Student: The target is an RNA-binding protein from Flavobacteriales, and the binder is a nanobody. What are the sequences?

Tutor: Numbering is sequential along each chain as shown.
Target: MQSGMDGINVKEAWQNLMGNGVNSYTRNVVLKGNTLYVELTSSVLREELSHGKSKIITMINEELRRDVVKDVVLR
Starting nanobody: EVQLQASGGGLVQAGGSLRLSCAASRSILRFLNVGWYRQAPGKQRELVASITSDGSTNYPDSVKGRFAISRDNAENTVYLQMNSLKPEDTAVYYCNTGGGVLFDFWGQGTQVTVSS

This is the structural model for those sequences.
């Protein structure tokens, strides 16, 4: 039950973090275990976000007030 | 880190035109909303044009019909075309990216001075 809520809460945190422009290029956000899988529709955006994975992890966990995400995979 | 560079300002007579440029150091700009702001000494910074990542534009009444914002994603640049300039348009003009906590960047300003 708690992990199911984490999946919803992480999707919302991603949306708030990235804003409407980046979100329009985000096809899917799925939390599996402690790894966040993000499907992006632009290879340019994927490349740009790959430079900030650790900051994305930090900011998502701060939004959730828990250390839920340990890794981000951009695909 | 994304760096924004605003340029194209200068001294122009009333009724004249200027085109400002806001260039980004990274291609992320095409995914971001961009706003042009101005600030005169002793006044609050005010929005004068905005463009969304999908191309929708917005202007306050004070500049509507005189200013036009556009973007060139191939050049990572957003432009502000300013026509029919008035002395009241004298200010430092700034560009900003917005739309998310991660991407709130400001450029250095460019001075626009309109003489009567």
């Amino acid at each position: 039950m708690q992990s199911g809520m984490d999946g919803i809460n992480v999707k919302e945190a991603w949306q708030n973090l990235m804003g409407n422009g980046v979100n329009s290029y985000t096809r899917n956000v799925v939390l599996k275990g402690n790894t966040l899988y993000v499907e992006l529709t632009s290879s340019v955006l994927r490349e740009e976000l790959s430079h900030g994975k650790s900051k994305i992890i930090t900011m998502i966990n701060e939004e959730l007030r828990r250390d839920v995400v340990k890794d981000v995979v951009l695909r | 880190e994304v760096q924004l560079q605003a340029s194209g300002g200068g001294l122009v007579q009333a009724g004249g035109s200027l085109r400002l440029s806001c260039a980004a150091s990274r291609s992320i700009l095409r995914f971001l909303n961009v706003g042009w702001y101005r600030q005169a000494p002793g006044k609050q910074r005010e929005l004068v044009a905005s463009i969304t990542s999908d191309g929708s534009t917005n202007y306050p009444d004070s500049v509507k019909g005189r200013f036009a914002i556009s973007r060139d994603n191939a050049e990572n640049t957003v432009y502000l075309q300013m026509n029919s300039l008035k002395p009241e348009d004298t200010a430092v003009y700034y560009c900003n990216t917005g739309g998310g906590v991660l991407f709130d960047f400001w450029g250095q300003g460019t001075q626009v001075t309109v003489s009567s």
Everything said here about better or worse binding comes from computed interface scores and modelled structures, not from experiments.

Student: Trial 1 is R26P+F103I. In the parent, R26 in CDR1 packs on the target's E48 and H51, with a salt bridge to E48 and an H-bond to H51. F103 in CDR3 packs on the target's M18, V22 and L49. Would the pair be predicted to tighten or loosen the grip?

Tutor: Loosen it, by prediction. The model finds no reliable placement for either new residue. Proline carries no charge to pair with E48, which probably hurts, but the trial can't separate the two substitutions. The parent stays.

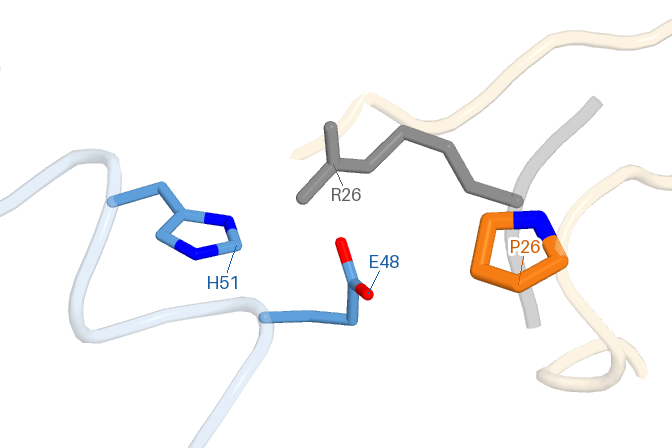
Close-up of R26P near the target's E48 and H51, with the old side chain in gray, the new one in orange and the target's residues in blue. In every panel, a dashed line is a polar contact in that particular model; the text counts only contacts that most of the models share.

Student: Trial 2 is G100Y, in CDR3. G100 only grazes the target's N16, L17, M18 and G19. Would you expect the tyrosine to loosen the predicted hold?

Tutor: No, the predicted hold is about the same, so the parent stays. Y100 touches L17 and M18 only lightly. Elsewhere, the binder's F31 gains a backbone-to-backbone H-bond with V22 while V101 loses one with L17. The added ring probably matters little because it finds so little to rest on.

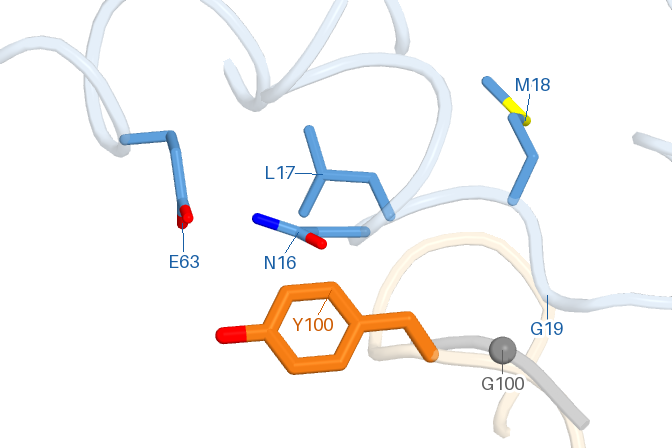
Close-up of G100Y, with the target's N16, L17, M18 and G19 among the residues drawn.

Student: Trial 3 is G99H+L102I, both in CDR3. G99 shares a backbone-to-backbone H-bond with the target's N20, and L102 packs on M18 and K55. If we swap in this variant, is the binder predicted to hold on any differently?

Tutor: Not really; it comes out about level, and the parent stays. H99 makes no lasting contact. I102 packs on M18, I56 and M59, while the binder's F103 loses its packing on M18 and V22. Isoleucine is about as large and nonpolar as leucine, which may be why little changes.

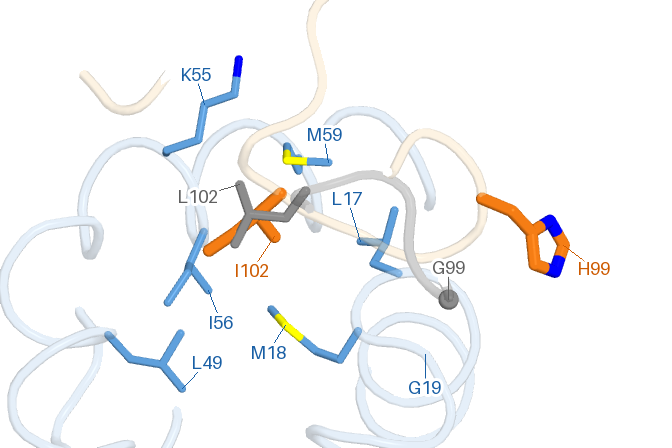
Close-up of G99H+L102I, with the target's L17, M18, G19, L49, K55, I56 and M59 drawn.

Student: Trial 4 is F31I+L102K. F31, in CDR1, packs on the target's Y25, S42, V44 and L45; L102 packs on M18 and K55. Tighter or looser, by prediction?

Tutor: Looser. The parent stays, and neither new residue gets a trustworthy position in the model. A lysine at 102 would bring positive charge close to the target's own K55, a plausible problem, but the F31I change could be just as much to blame.

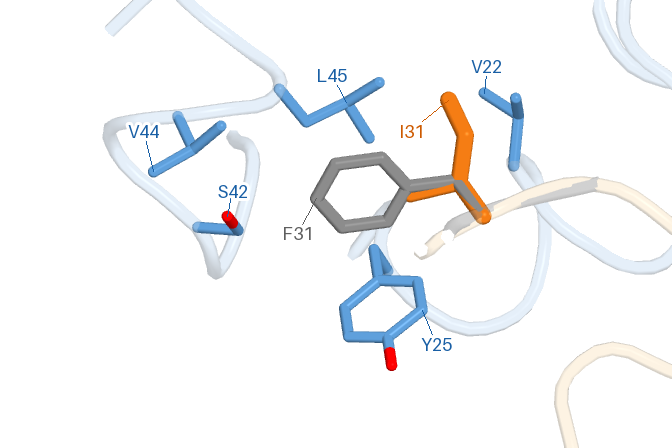
Close-up of F31I, the variant laid onto the earlier design's pose, with the target's V22, Y25, S42, V44 and L45 drawn.

Student: Trial 5 is I28K alone, in CDR1. I28 packs on the target's E48. Would you expect the lysine to loosen the predicted hold?

Tutor: Yes, and by a wide margin, so the parent stays. On charge alone, lysine near E48 looks attractive, yet the model can't place K28 with confidence. No contacts are available to explain the drop. Opposite charge nearby is evidently no guarantee of a better prediction.

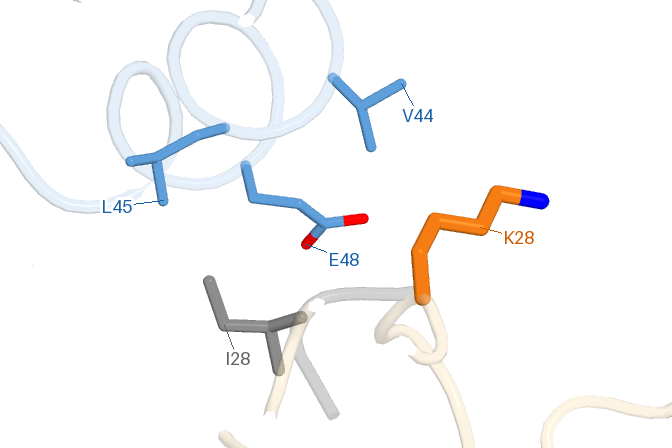
Close-up of I28K, the variant laid onto the earlier design's pose, with the target's V44, L45 and E48 drawn.

Student: Trial 6 is L102F alone. L102 still packs on the target's M18 and K55. Does the phenylalanine change the predicted hold?

Tutor: Yes, the binder is predicted to hold on better, and L102F is carried into the new parent. F102 packs on L17, M18, L49, K55 and I56, and forms a backbone-to-backbone H-bond with L17. F31 gains one with V22, while S27 gives up its H-bond to E48. The likely reason is that a larger aromatic side chain covers more of this largely nonpolar patch.

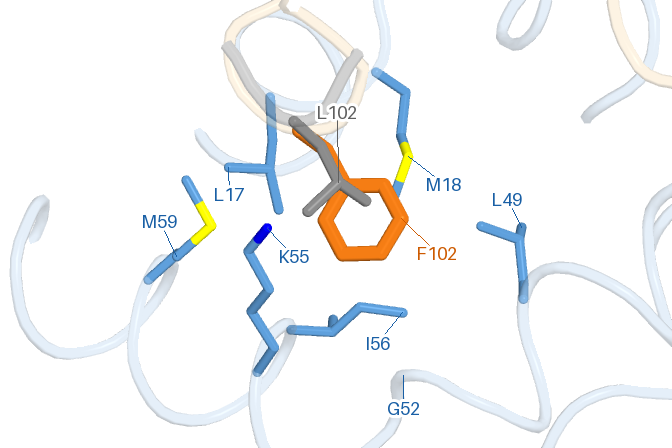
Close-up of L102F, with the target's L17, M18, L49, G52, K55, I56 and M59 drawn.

Student: Trial 7 is L32Q, in CDR1. L32 makes only slight contact with the target's V22. Would the substitution be predicted to tighten or loosen the grip?

Tutor: Loosen it; the parent stays. Q32 lightly touches M18 and V22, and the binder even gains H-bonds elsewhere, from S27 to E48 and between the backbones of V101 and N16. So the contacts don't account for the result. A polar side chain beside nonpolar residues may be a poor match.

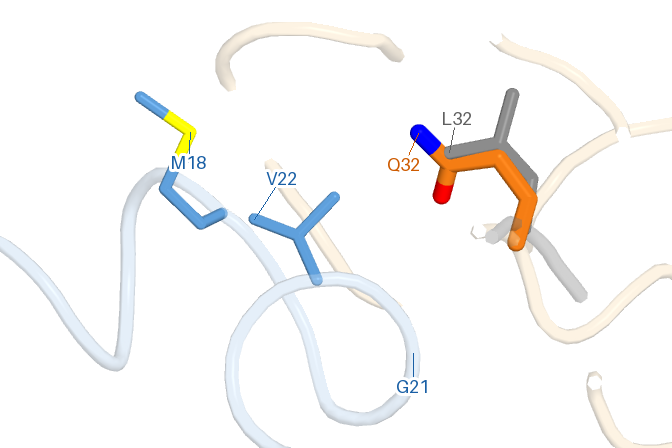
Close-up of L32Q, with the target's M18, G21 and V22 drawn.

Student: Trial 8 is F102W+F103I. F102 has the broad packing from trial 6, and F103 packs on the target's M18, V22 and L49. Would you expect the pair to loosen the predicted hold?

Tutor: Yes, it loosens, and the parent stays. W102 packs only on L49, and I103 merely brushes K55. A new salt bridge between the binder's D104 and K55 doesn't rescue the prediction. The lost nonpolar packing is the likely cause, though the two substitutions can't be told apart.

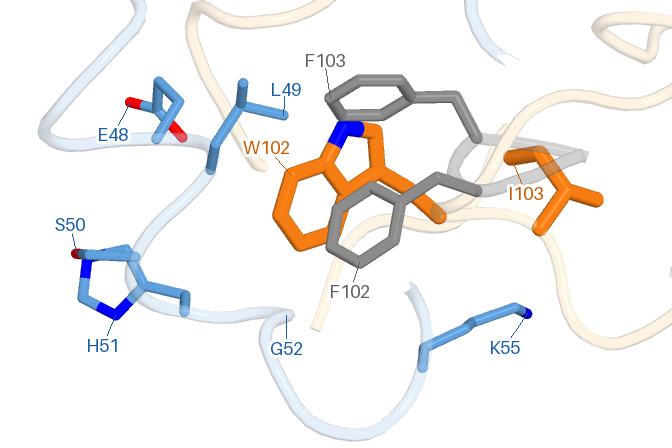
Close-up of F102W+F103I, the old binder laid onto the new pose, with the target's E48, L49, S50, H51, G52 and K55 drawn.

Student: Trial 9 is G100W+F103V. G100 has just light contacts with the target's N16, L17, M18 and G19, while F103 packs on M18, V22 and L49. Is the hold predicted to differ?

Tutor: Yes, it weakens, and the parent stays. W100 does pack on M18 and L49, but V103 has no stable contact, and backbone H-bonds from F31, V101 and F102 disappear. Valine is smaller than phenylalanine and probably can't fill the same space, though W100 may share the blame.

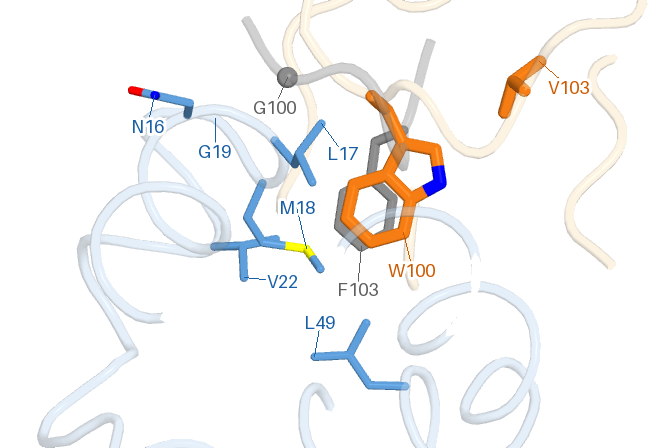
Close-up of G100W+F103V, with the target's N16, L17, M18, G19, V22 and L49 drawn.

Student: Trial 10 is G99T+V101T. G99 lightly touches the target's G19 and N20. V101 packs on L17 and M59 and has a backbone-to-backbone H-bond with L17. Tighter or looser, by prediction?

Tutor: Tighter, and both threonines join the parent. Oddly, the listed contacts shrink: T99 has no steady one, T101 packs on L17 alone, and H-bonds from R26 to H51 and from F31 to V22 are lost. The contacts don't explain the gain, and neither threonine can be credited separately.

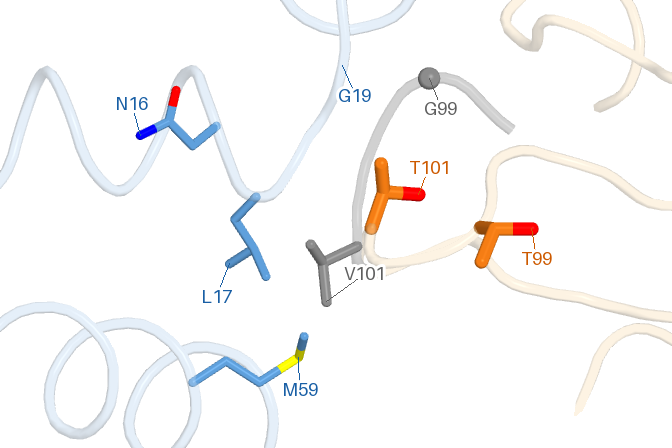
Close-up of G99T+V101T, with the target's N16, L17, G19 and M59 drawn.

Student: Trial 11 is F102Y+F105Y. F102 packs on the target's L17, M18, L49, K55 and I56, with its backbone bonded to L17's. F105, also in CDR3, has no steady contact. Would you expect a looser predicted hold?

Tutor: No, a tighter one, and both tyrosines are carried forward. Y102 keeps those contacts, adds packing on M59, and its backbone H-bonds to K55. Y105 lightly touches K55, and F103 now packs on E48. Tyrosine keeps the aromatic ring while adding a polar group, which may suit a patch that mixes nonpolar residues with K55. The shares of the two substitutions remain unknown.

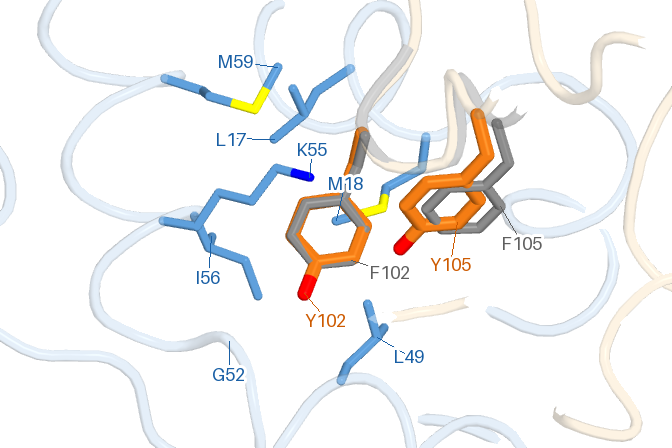
Close-up of F102Y+F105Y, with the target's L17, M18, L49, G52, K55, I56 and M59 drawn.

Student: Trial 12 is T101V+Y102L. T101 packs on the target's L17 and M18; Y102 has the broad contacts just described. Does the predicted hold change?

Tutor: Yes, it is far weaker, and the parent stays. V101 regains its backbone bond with L17 and packs on L17 and M59. L102 keeps its backbone bonds but packs only on M18, K55 and M59. Losing the aromatic ring's wider coverage is a likely factor, though T101V may contribute.

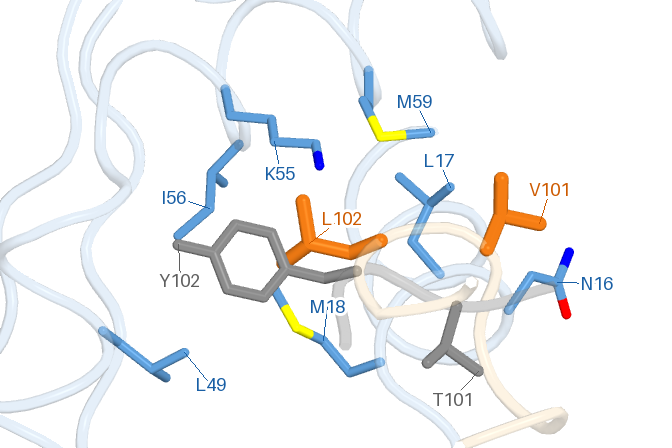
Close-up of T101V+Y102L, with the target's N16, L17, M18, L49, K55, I56 and M59 drawn.

Student: Trial 13 is S27L+Y102F. S27, in CDR1, grazes the target's V44, and Y102 packs on L17, M18, L49, K55, I56 and M59. Would this be predicted to tighten or loosen the grip?

Tutor: Loosen it; the parent stays. F102 keeps all of Y102's contacts and adds G52, so the damage shows elsewhere: R26 loses its salt bridge with E48, and F103 its packing there. L27 only brushes E48. The lost charge pairing may explain the drop, but the trial doesn't say which substitution causes it.

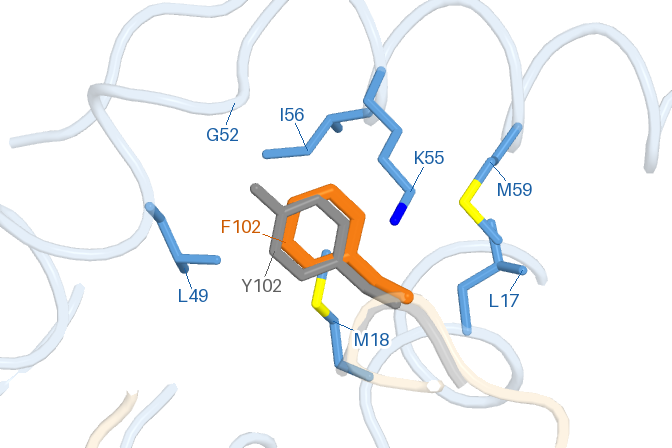
Close-up of Y102F, with the target's L17, M18, L49, G52, K55, I56 and M59 drawn.

Student: Trial 14 is F103Y alone. F103 packs on the target's V22, E48 and L49. Would you expect it to loosen the predicted hold?

Tutor: Yes, by a large amount, so the parent stays. Y103 reaches the same three residues but only lightly. Here the substitution stands alone, so the effect belongs to it. The extra hydroxyl is probably unwelcome beside V22 and L49.

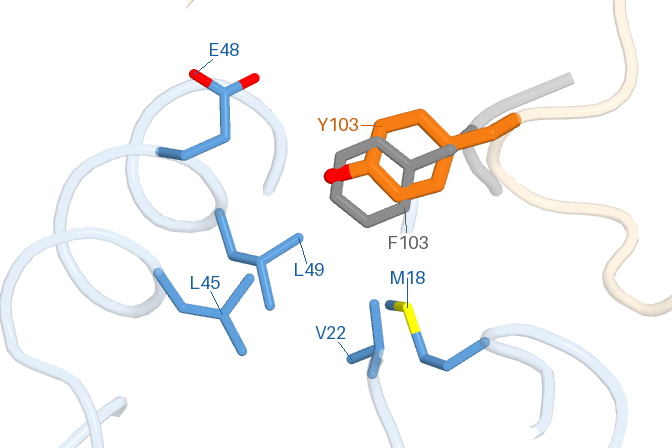
Close-up of F103Y, with the target's M18, V22, L45, E48 and L49 drawn.

Student: Trial 15 is R26E+S27I. R26 packs on the target's E48, forms a salt bridge with it and H-bonds to H51; S27 grazes V44. Is the hold predicted to change?

Tutor: Yes, it weakens, and the parent stays. E26 and I27 each touch E48 only lightly. New H-bonds, from I28's backbone to E48 and from Y105 to K55, don't make up for it. Placing a negative side chain near the negative E48 is the likely fault, with S27I's share unknown.

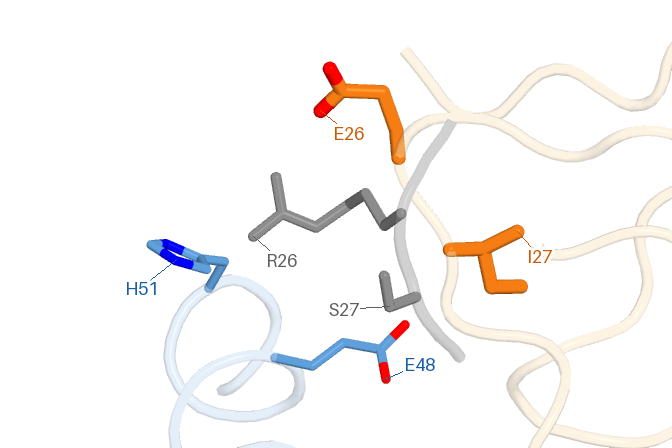
Close-up of R26E+S27I, with the target's E48 and H51 drawn.

Student: Trial 16 is T101S+Y102W. T101 packs on the target's L17 and M18, and Y102 keeps its broad packing and backbone bonds. Tighter or looser, by prediction?

Tutor: Far looser; the parent stays. S101 just touches M59. W102 packs on M18, L49, K55 and I56 but loses L17, M59 and both backbone H-bonds. Tryptophan's bulk may fit poorly here, though T101S could also matter.

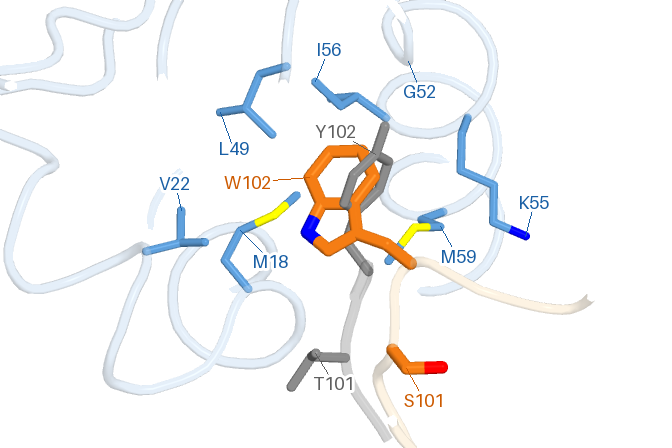
Close-up of T101S+Y102W, with the target's M18, V22, L49, G52, K55, I56 and M59 drawn.

Student: Trial 17 is F31S+T101V. F31 packs on the target's Y25, S42, V44 and L45, and T101 on L17 and M18. Would you expect a looser predicted hold?

Tutor: Yes, much looser, and the parent stays. The model settles on no dependable position for either residue. Small, polar serine can't replace phenylalanine's nonpolar surface, a likely cause, but T101V is not ruled out.

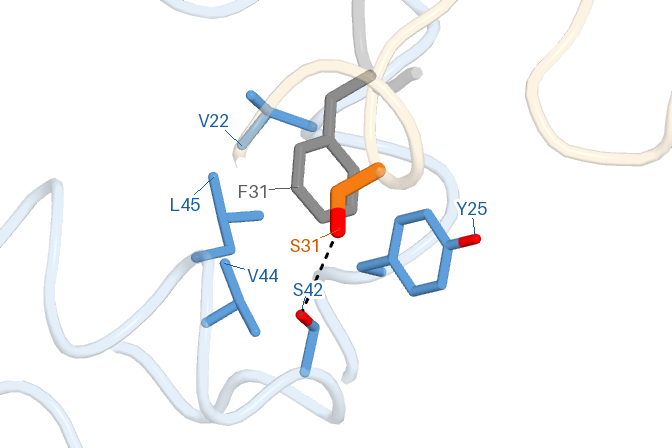
Close-up of F31S, with the target's V22, Y25, S42, V44 and L45 drawn.

Student: Which design stands best overall?

Tutor: The parent from trial 11, which carries G99T, V101T, L102Y and F105Y relative to the start. It is predicted to be far better than the starting design, with moderate confidence in its modelled interface.
Best design: EVQLQASGGGLVQAGGSLRLSCAASRSILRFLNVGWYRQAPGKQRELVASITSDGSTNYPDSVKGRFAISRDNAENTVYLQMNSLKPEDTAVYYCNTGTGTYFDYWGQGTQVTVSS

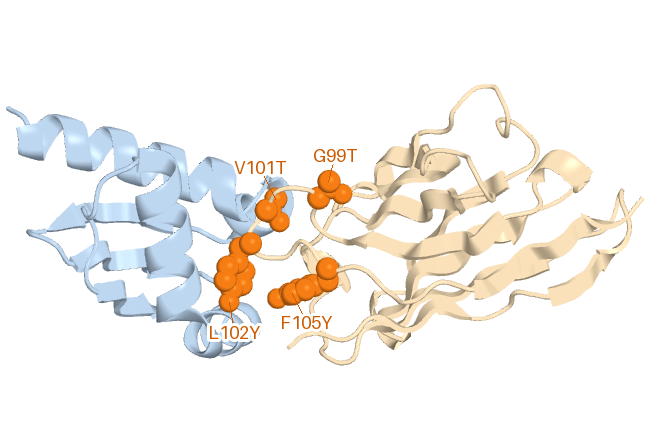
The whole final complex, with the target in pale blue, the binder in pale orange and the side chains that differ from the start as orange spheres.

Student: So what does this target want from a binder?

Tutor: The predictions favor a large aromatic at 102, over the target's L17, M18, L49, K55, I56 and M59. Phenylalanine beats leucine there on its own, and tyrosine arrives with a further gain shared with F105Y. Tryptophan, leucine and lysine at 102 all appear in weaker variants, each with a partner.

Position 103 favors phenylalanine against V22 and L49. Tyrosine alone is much worse, and isoleucine and valine fare badly in pairs. At 31, phenylalanine suits Y25, V44 and L45; isoleucine and serine both appear in losing pairs.

Near E48, the predictions favor keeping R26 for its positive charge, since proline and glutamate both sit in weaker pairs. That doesn't extend to 28, where isoleucine is strongly preferred to lysine. L32 is also better left nonpolar than changed to glutamine.

Threonine at 101 is a softer lesson: it came in with G99T, and the contacts don't show why it helps. Position 100 offers little, as tyrosine there changes almost nothing. In short, the predictions favor broad aromatic packing on the nonpolar patch and a positive charge at 26, and they warn against shrinking the aromatics or adding polar groups at 103.